# Mutating a minibinder against diphosphoinositol-polyphosphate diphosphatase

The target is a eukaryotic diphosphoinositol-polyphosphate diphosphatase.

Target sequence: MVKEKPNSIRTYDKDGFRRRAACLCFRDQKEEELLLVTSSKDREKWVVPGGGMEPTEESHTTAEREALEEAGVRGTLGRYLGMFENKEKKHRTWLYVFIVNELLDDWEDKKSMGRTRQWFSVQEAAQKLSHKPVQVSYLDLLKKNKIWSHDSHVNTPPQSIKVA

Starting binder: ETEEQKKARAEMMKIADVMEKTVAEVEQNLKETGRAEKNKHKVYKMKKILRNPDLVPDEFEEDMAEIVEIIEVIKAQ

All structures and outcomes here are computed predictions, untested by experiment.

## Trial 1: Arg9Lys/Leu50Arg

In the starting binder, the first parent, Arg9 of helix 1 lies near the target's like-charged Lys90, and Leu50 of helix 2 hydrogen-bonds through its backbone to target Arg10. Arg9Lys/Leu50Arg greatly weakens predicted binding. No reliable bound structure emerges, so contacts cannot explain the loss, though replacing a hydrophobic leucine with a charge is the more drastic change.

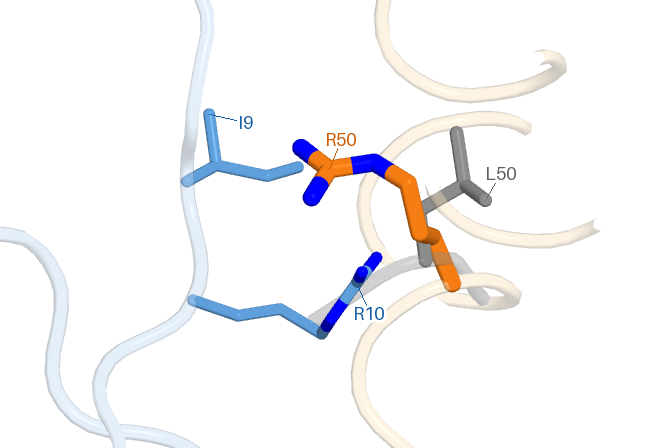
Leu50Arg is overlaid on the parent's pose, with the old side chain gray, the new one orange, and target Ile9 and Arg10 blue. Dashes in these pictures mark polar contacts in a single prediction; some don't hold up in repeat predictions, and the text doesn't count them.

## Trial 2: Arg9Phe/Ala16Leu

Binder Arg9 faces target Lys90, while Ala16, further along helix 1, only grazes target Arg10. Once Arg9Phe/Ala16Leu is in the sequence, predicted affinity is much higher. The phenylalanine packs against Lys90 and the leucine against Arg10. Relieving repulsion and covering the long hydrocarbon stems of these basic residues may both help. This variant becomes the parent.

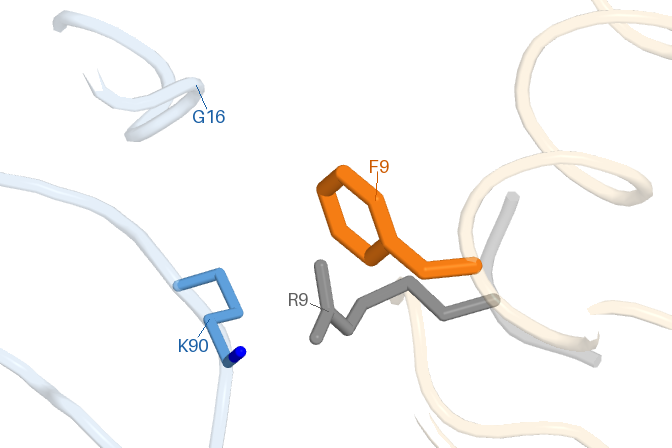
Arg9Phe appears with target Gly16 and Lys90.

## Trial 3: Leu16Ile/Asn52Asp

Binder Leu16 rests against target Arg10, and Asn52, ending helix 2, hydrogen-bonds to the backbone of target Gly52. Leu16Ile/Asn52Asp is predicted to yield a looser binder. The aspartate forms salt bridges with target Arg18 and Arg20, but the isoleucine makes no lasting contact. The new charge pairs apparently fail to repay the lost packing and hydrogen bonding.

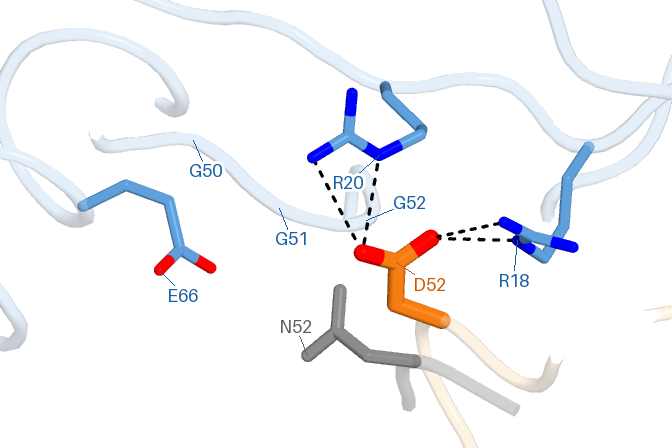
Asn52Asp appears with target Arg18, Arg20, Gly51 and Gly52.

## Trial 4: Asn52Ser/Pro53Tyr

Binder Asn52 bonds to target Gly52, and Pro53, in the following loop, lies against target Arg10 and Arg18. The binder carrying Asn52Ser/Pro53Tyr falls far below the parent in predicted binding. The serine loses steady contact, and the tyrosine merely brushes Arg18. One may be too short and the other too bulky for this turn.

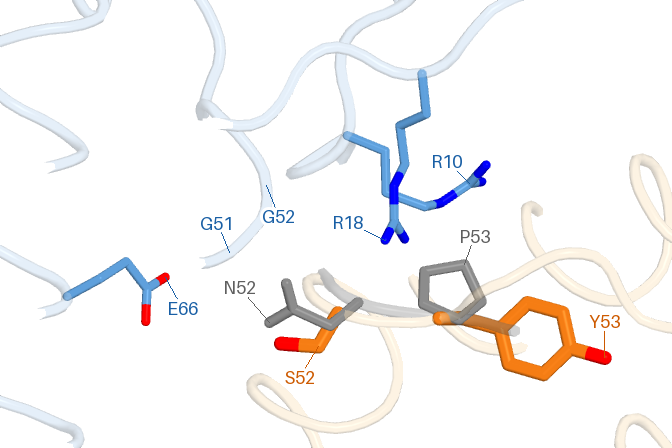
Asn52Ser/Pro53Tyr appears with target Arg10, Arg18 and Gly52.

## Trial 5: Ala10Lys/Glu20Gln

On binder helix 1, Ala10 has no regular partner, while Glu20 forms a salt bridge with target Arg10. In the Ala10Lys/Glu20Gln variant, modelled binding is much weaker than in the parent. The lysine finds no partner, and the neutral glutamine scarcely reaches Arg10. Making this helix more positive beside basic target residues is a plausible cause.

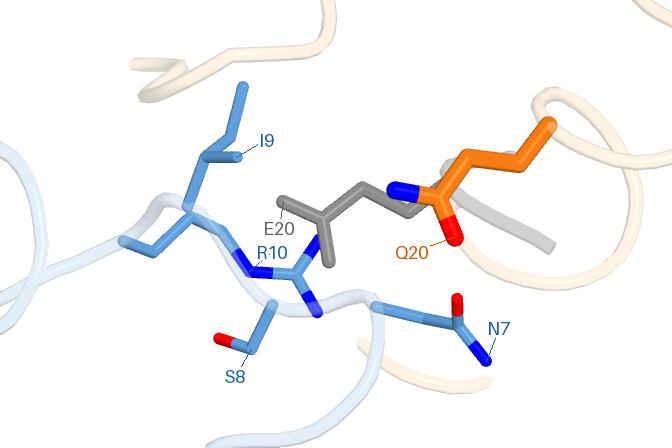
Glu20Gln appears with target Asn7, Ser8, Ile9 and Arg10.

## Trial 6: Arg51Lys/Pro53Val

Binder Arg51, on helix 2, pairs with target Glu54, Glu66 and Glu69, while Pro53 touches target Arg10 and Arg18. Compared with the parent, Arg51Lys/Pro53Val is predicted to bind tighter, and it becomes the new parent.

The lysine keeps the salt bridges, and both new residues make backbone hydrogen bonds to target Arg10. Binder Asn52 and Asp54 now engage target Arg18, although binder Glu20 and Asp54 lose their bridges to target Arg10 and Lys41, respectively. Removing the rigid proline may let the loop settle better.

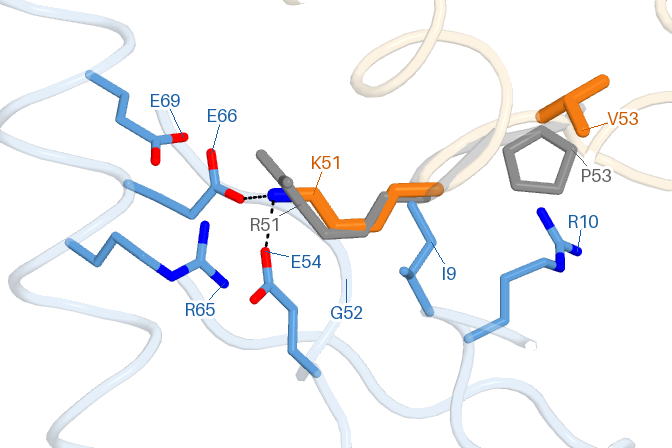
Arg51Lys/Pro53Val appears with target Arg10, Glu54, Glu66 and Glu69.

## Trial 7: Glu20Ala/Lys45Phe

Binder Glu20 now hydrogen-bonds to target Ser8, and Lys45 of helix 2 leans on target Met113. Glu20Ala/Lys45Phe sharply weakens predicted binding. The phenylalanine still meets Met113, but the alanine loses contact, and binder His41 drops its hydrogen bond to target Ser112. The missing polar contacts may explain the loss, with either mutation responsible.

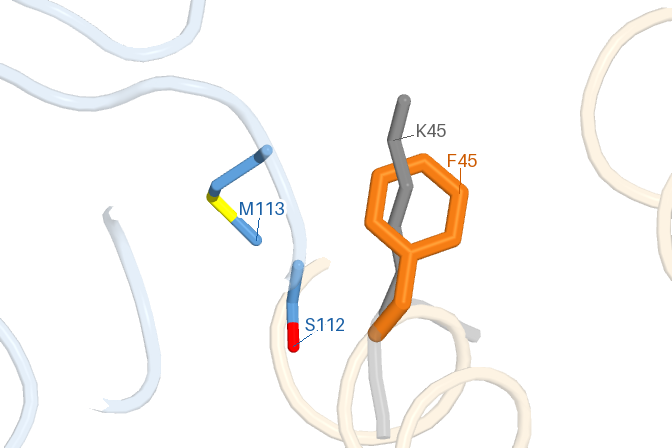
Lys45Phe appears with target Ser112 and Met113.

## Trial 8: Lys51Arg/Val73Ile

Binder Lys51 bridges the target's glutamate cluster, while Val73 of helix 3 has no steady target contact. With Lys51Arg/Val73Ile in the sequence, expected affinity is about unchanged, and the parent stays. The arginine makes the same salt bridges, and the isoleucine remains uninvolved. Either basic residue seems to serve, hinting that Val53 drove the gain in trial 6.

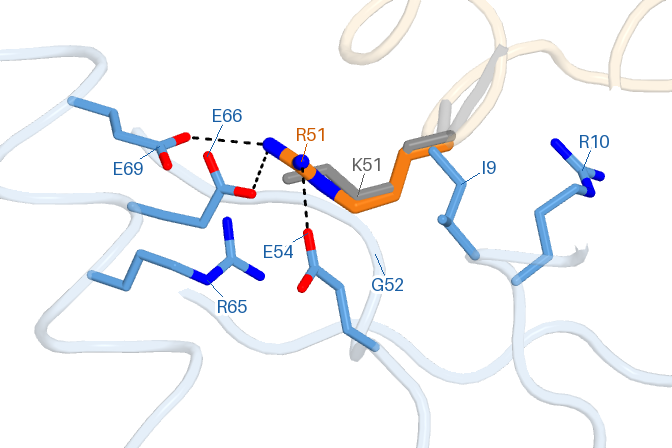
Lys51Arg appears with target Glu54, Glu66 and Glu69.

## Trial 9: Asp17Glu/Glu59Leu

Binder Asp17 on helix 1 skims target Lys5, and Glu59 on helix 3 pairs with target Lys89. Asp17Glu/Glu59Leu yields a binder predicted to be roughly equivalent to the parent, which is kept. The new glutamate has no stable partner, and the leucine only brushes target Lys41 and Lys89. The lost salt bridge appears dispensable.

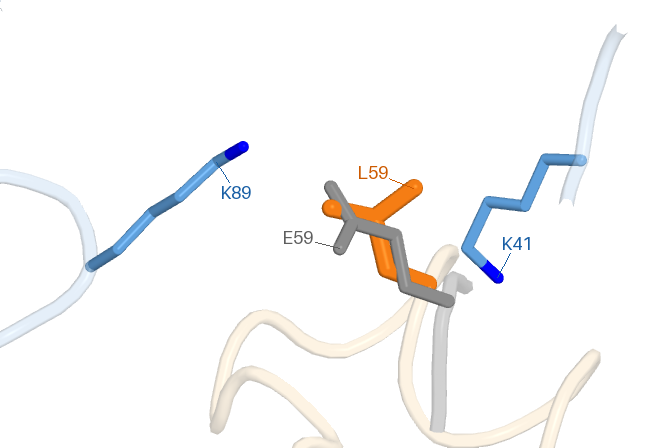
Glu59Leu appears with target Lys41 and Lys89.

## Trial 10: Tyr44Trp/Lys51Ser

Binder Tyr44, on helix 2, hydrogen-bonds to target Glu69 and Asp109, and binder Lys51 reaches the glutamate cluster. The binder carrying Tyr44Trp/Lys51Ser badly underperforms the parent in predicted binding. The tryptophan loses the hydrogen bond to Glu69, and the serine makes none of the lysine's salt bridges. Both losses probably loosen the hold on this acidic surface.

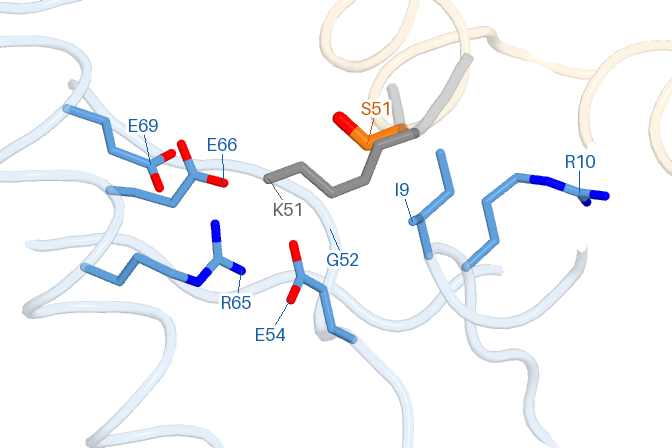
Lys51Ser appears with target Glu54, Glu66 and Glu69.

## Trial 11: Ala8Ser/Glu61Ser

Binder Ala8 on helix 1 and Glu61 on helix 3 make no sustained target contact. In the Ala8Ser/Glu61Ser variant, computed binding is about as strong as in the parent, which is retained. Neither serine engages the target, which likely explains the tolerance.

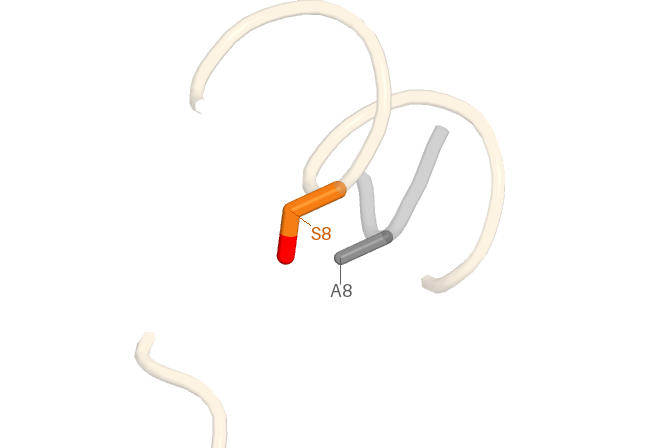
Ala8Ser has no target residue near enough to draw.

## Trial 12: Lys51Glu/Glu59Arg

Binder Lys51 pairs with the target's glutamates, and binder Glu59 with target Lys89. Set against the parent, Lys51Glu/Glu59Arg is predicted to bind far more weakly. The new glutamate gains a bridge to target Arg65 but confronts target Glu54 and Glu66, while the arginine sits near target Lys41 and Lys89. Repulsion at either site could account for the drop.

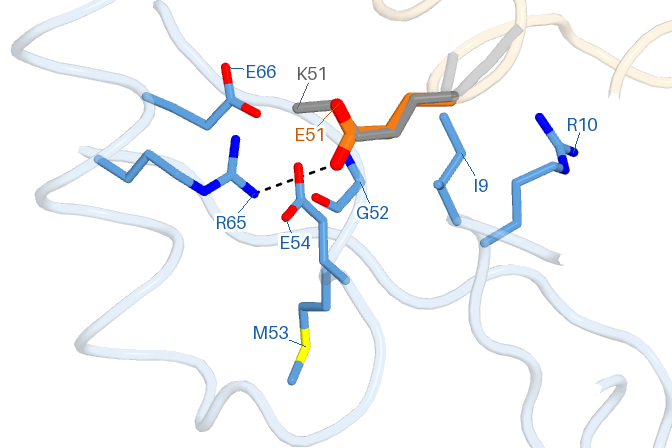
Lys51Glu appears with target Glu54, Arg65 and Glu66.

## Trial 13: Tyr44Trp/Glu59Asp

Binder Tyr44 bonds to target Glu69 and Asp109, and binder Glu59 to target Lys89. Tyr44Trp/Glu59Asp weakens predicted binding. The aspartate preserves the salt bridge, whereas the tryptophan lies against Glu69 without hydrogen-bonding to it. Extra ring surface seems a poor substitute for the tyrosine hydroxyl.

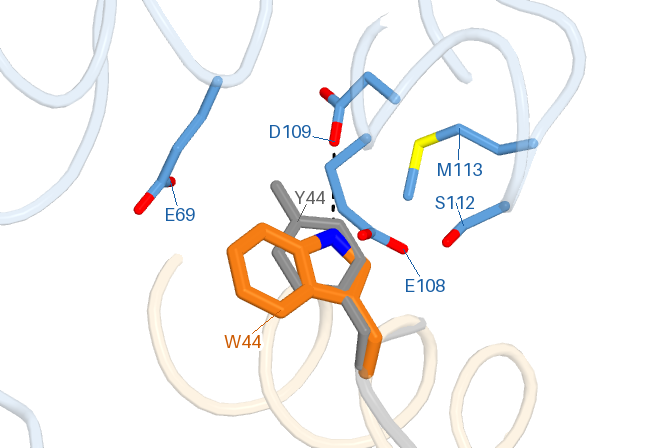
Tyr44Trp appears with target Glu69, Glu108, Asp109 and Ser112.

## Trial 14: His41Thr/Lys51Arg

Binder His41, on helix 2, hydrogen-bonds to target Glu108 and Ser112, while binder Lys51 meets the glutamate cluster. Once His41Thr/Lys51Arg is in place, predicted affinity is essentially unchanged, so the parent stands. The threonine simply rests on Ser112, and the arginine keeps the salt bridges. The histidine's hydrogen bonds seem to add little.

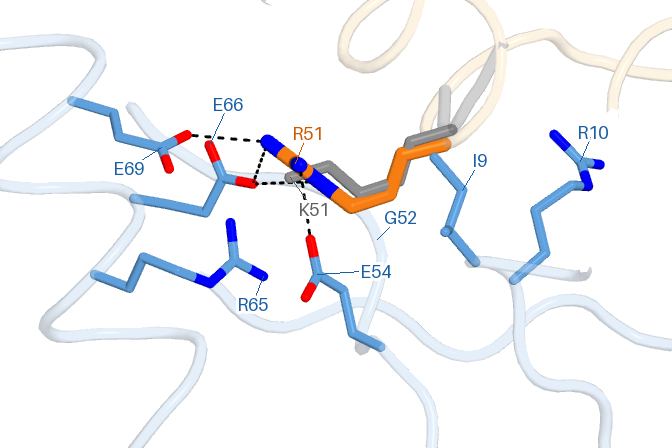
Lys51Arg appears with target Glu54, Arg65, Glu66 and Glu69.

## Trial 15: Leu50Met/Glu59Asp

The backbone of binder Leu50 bonds to target Arg10, and binder Glu59 pairs with target Lys89. Leu50Met/Glu59Asp yields a binder modelled as comparable to the parent, and is not adopted. The methionine loses that bond, but binder Asp17 and Glu20 gain bridges to Arg10, perhaps compensating. Binder Asp59 keeps its bridge, and its tolerance here points to Tyr44Trp as the liability in trial 13.

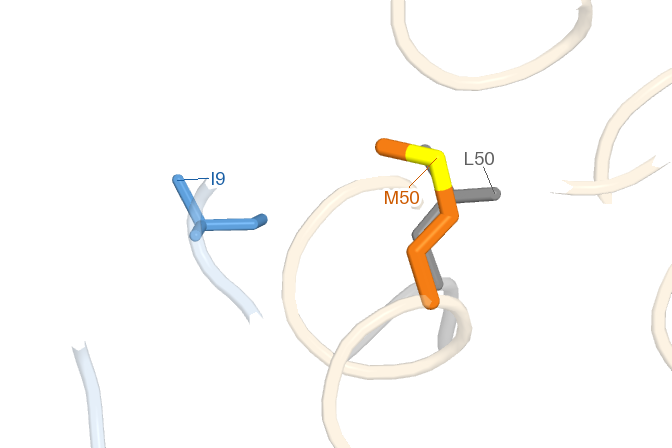
Leu50Met appears with target Ile9.

## Trial 16: Lys48Tyr/Val53Tyr

Binder Lys48, on helix 2, bridges target Glu66, Glu69 and Glu70, while the backbone of binder Val53 bonds to target Arg10. The binder carrying Lys48Tyr/Val53Tyr falls far short of the parent in predicted binding. Its placement is too uncertain to give contacts. Losing the charge is a plausible cause, but tyrosine at position 53 also accompanied the drop in trial 4.

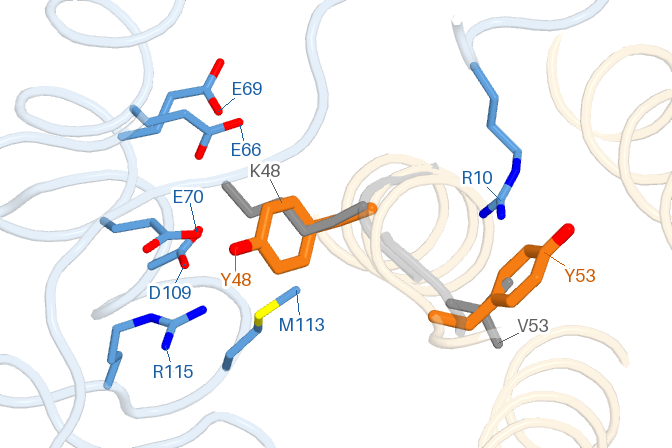
Lys48Tyr/Val53Tyr is overlaid on the parent's pose with target Arg10, Glu66, Glu69 and Glu70.

## Trial 17: Lys45Asn/Leu55Phe

Binder Lys45 lies against target Met113, and Leu55, in the loop, grazes target Arg10. In the Lys45Asn/Leu55Phe variant, predicted binding is far weaker than in the parent. No dependable complex emerges to explain why. Asparagine might destabilize the helix, or phenylalanine might crowd the loop.

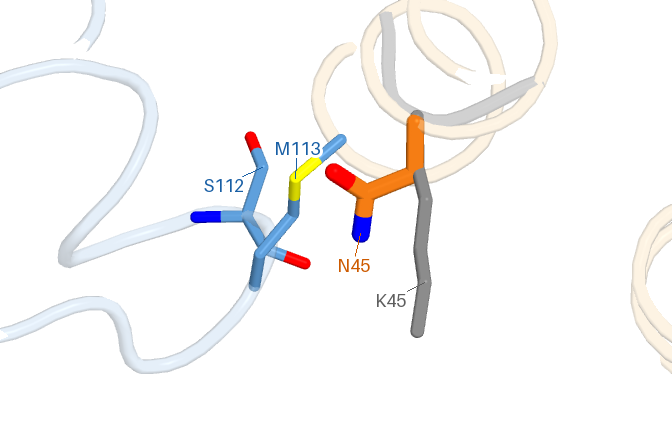
Lys45Asn is overlaid on the parent's pose with target Ser112 and Met113.

## Trial 18: Asn52Leu/Val53Gln

Binder Asn52 hydrogen-bonds to target Arg18 and Gly52, and binder Val53 to target Arg10. Relative to the parent, Asn52Leu/Val53Gln is expected to bind much more weakly. Both new residues merely skim Arg18, and binder Lys51 loses its backbone bond to Arg10. The turn probably no longer presents its backbone as before.

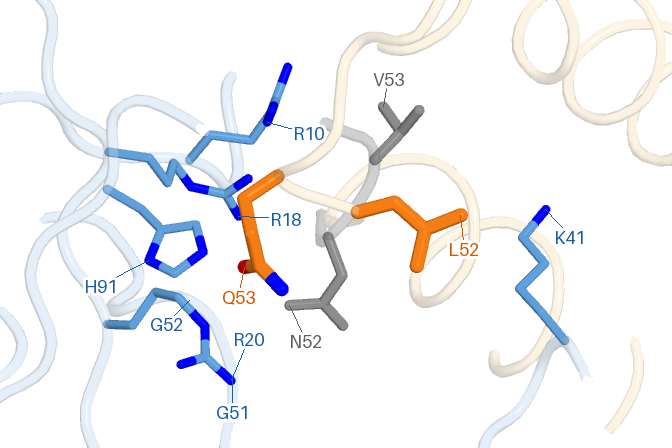
Asn52Leu/Val53Gln appears with target Arg10, Arg18 and Gly52.

## What the target wants

The best design is the trial 6 variant, carrying Arg9Phe/Ala16Leu/Arg51Lys/Pro53Val. It is predicted to bind far better than the starting binder, through a confidently modelled interface.

Final binder: ETEEQKKAFAEMMKILDVMEKTVAEVEQNLKETGRAEKNKHKVYKMKKILKNVDLVPDEFEEDMAEIVEIIEVIKAQ

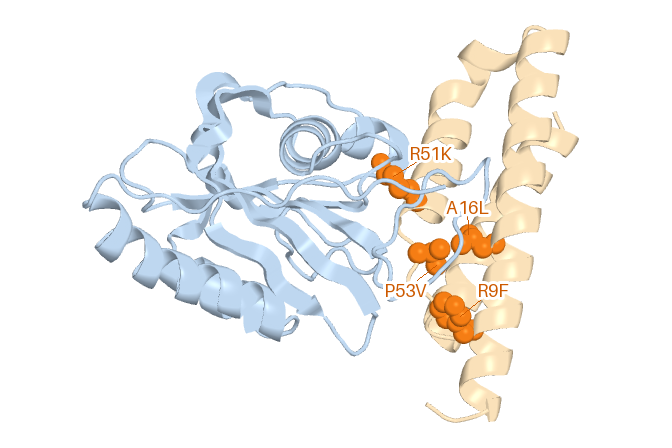
The final complex has the target in pale blue, the binder in pale orange and the mutated side chains as orange spheres.

On binder helix 2, the predictions favor long basic side chains facing the target's glutamates: lysine at 48, and lysine or arginine at 51. They also favor tyrosine at 44 for its hydrogen bonds. At the turn, they favor binder Asn52 and a compact Val53, whose backbones meet target Arg18 and Arg10. On helix 1, they favor hydrophobic Phe9 and Leu16 against target Lys90 and Arg10. Binder Glu20 and Lys45 are best retained, although paired mutations leave individual contributions uncertain.

Binder positions 8, 17, 41, 61 and 73 tolerate the substitutions tried, and 59 accepts aspartate or leucine. The predictions disfavor variants that remove or reverse the charge at 48 or 51, replace Asn52, or carry tryptophan at 44, arginine at 50 or 59, or tyrosine or glutamine at 53.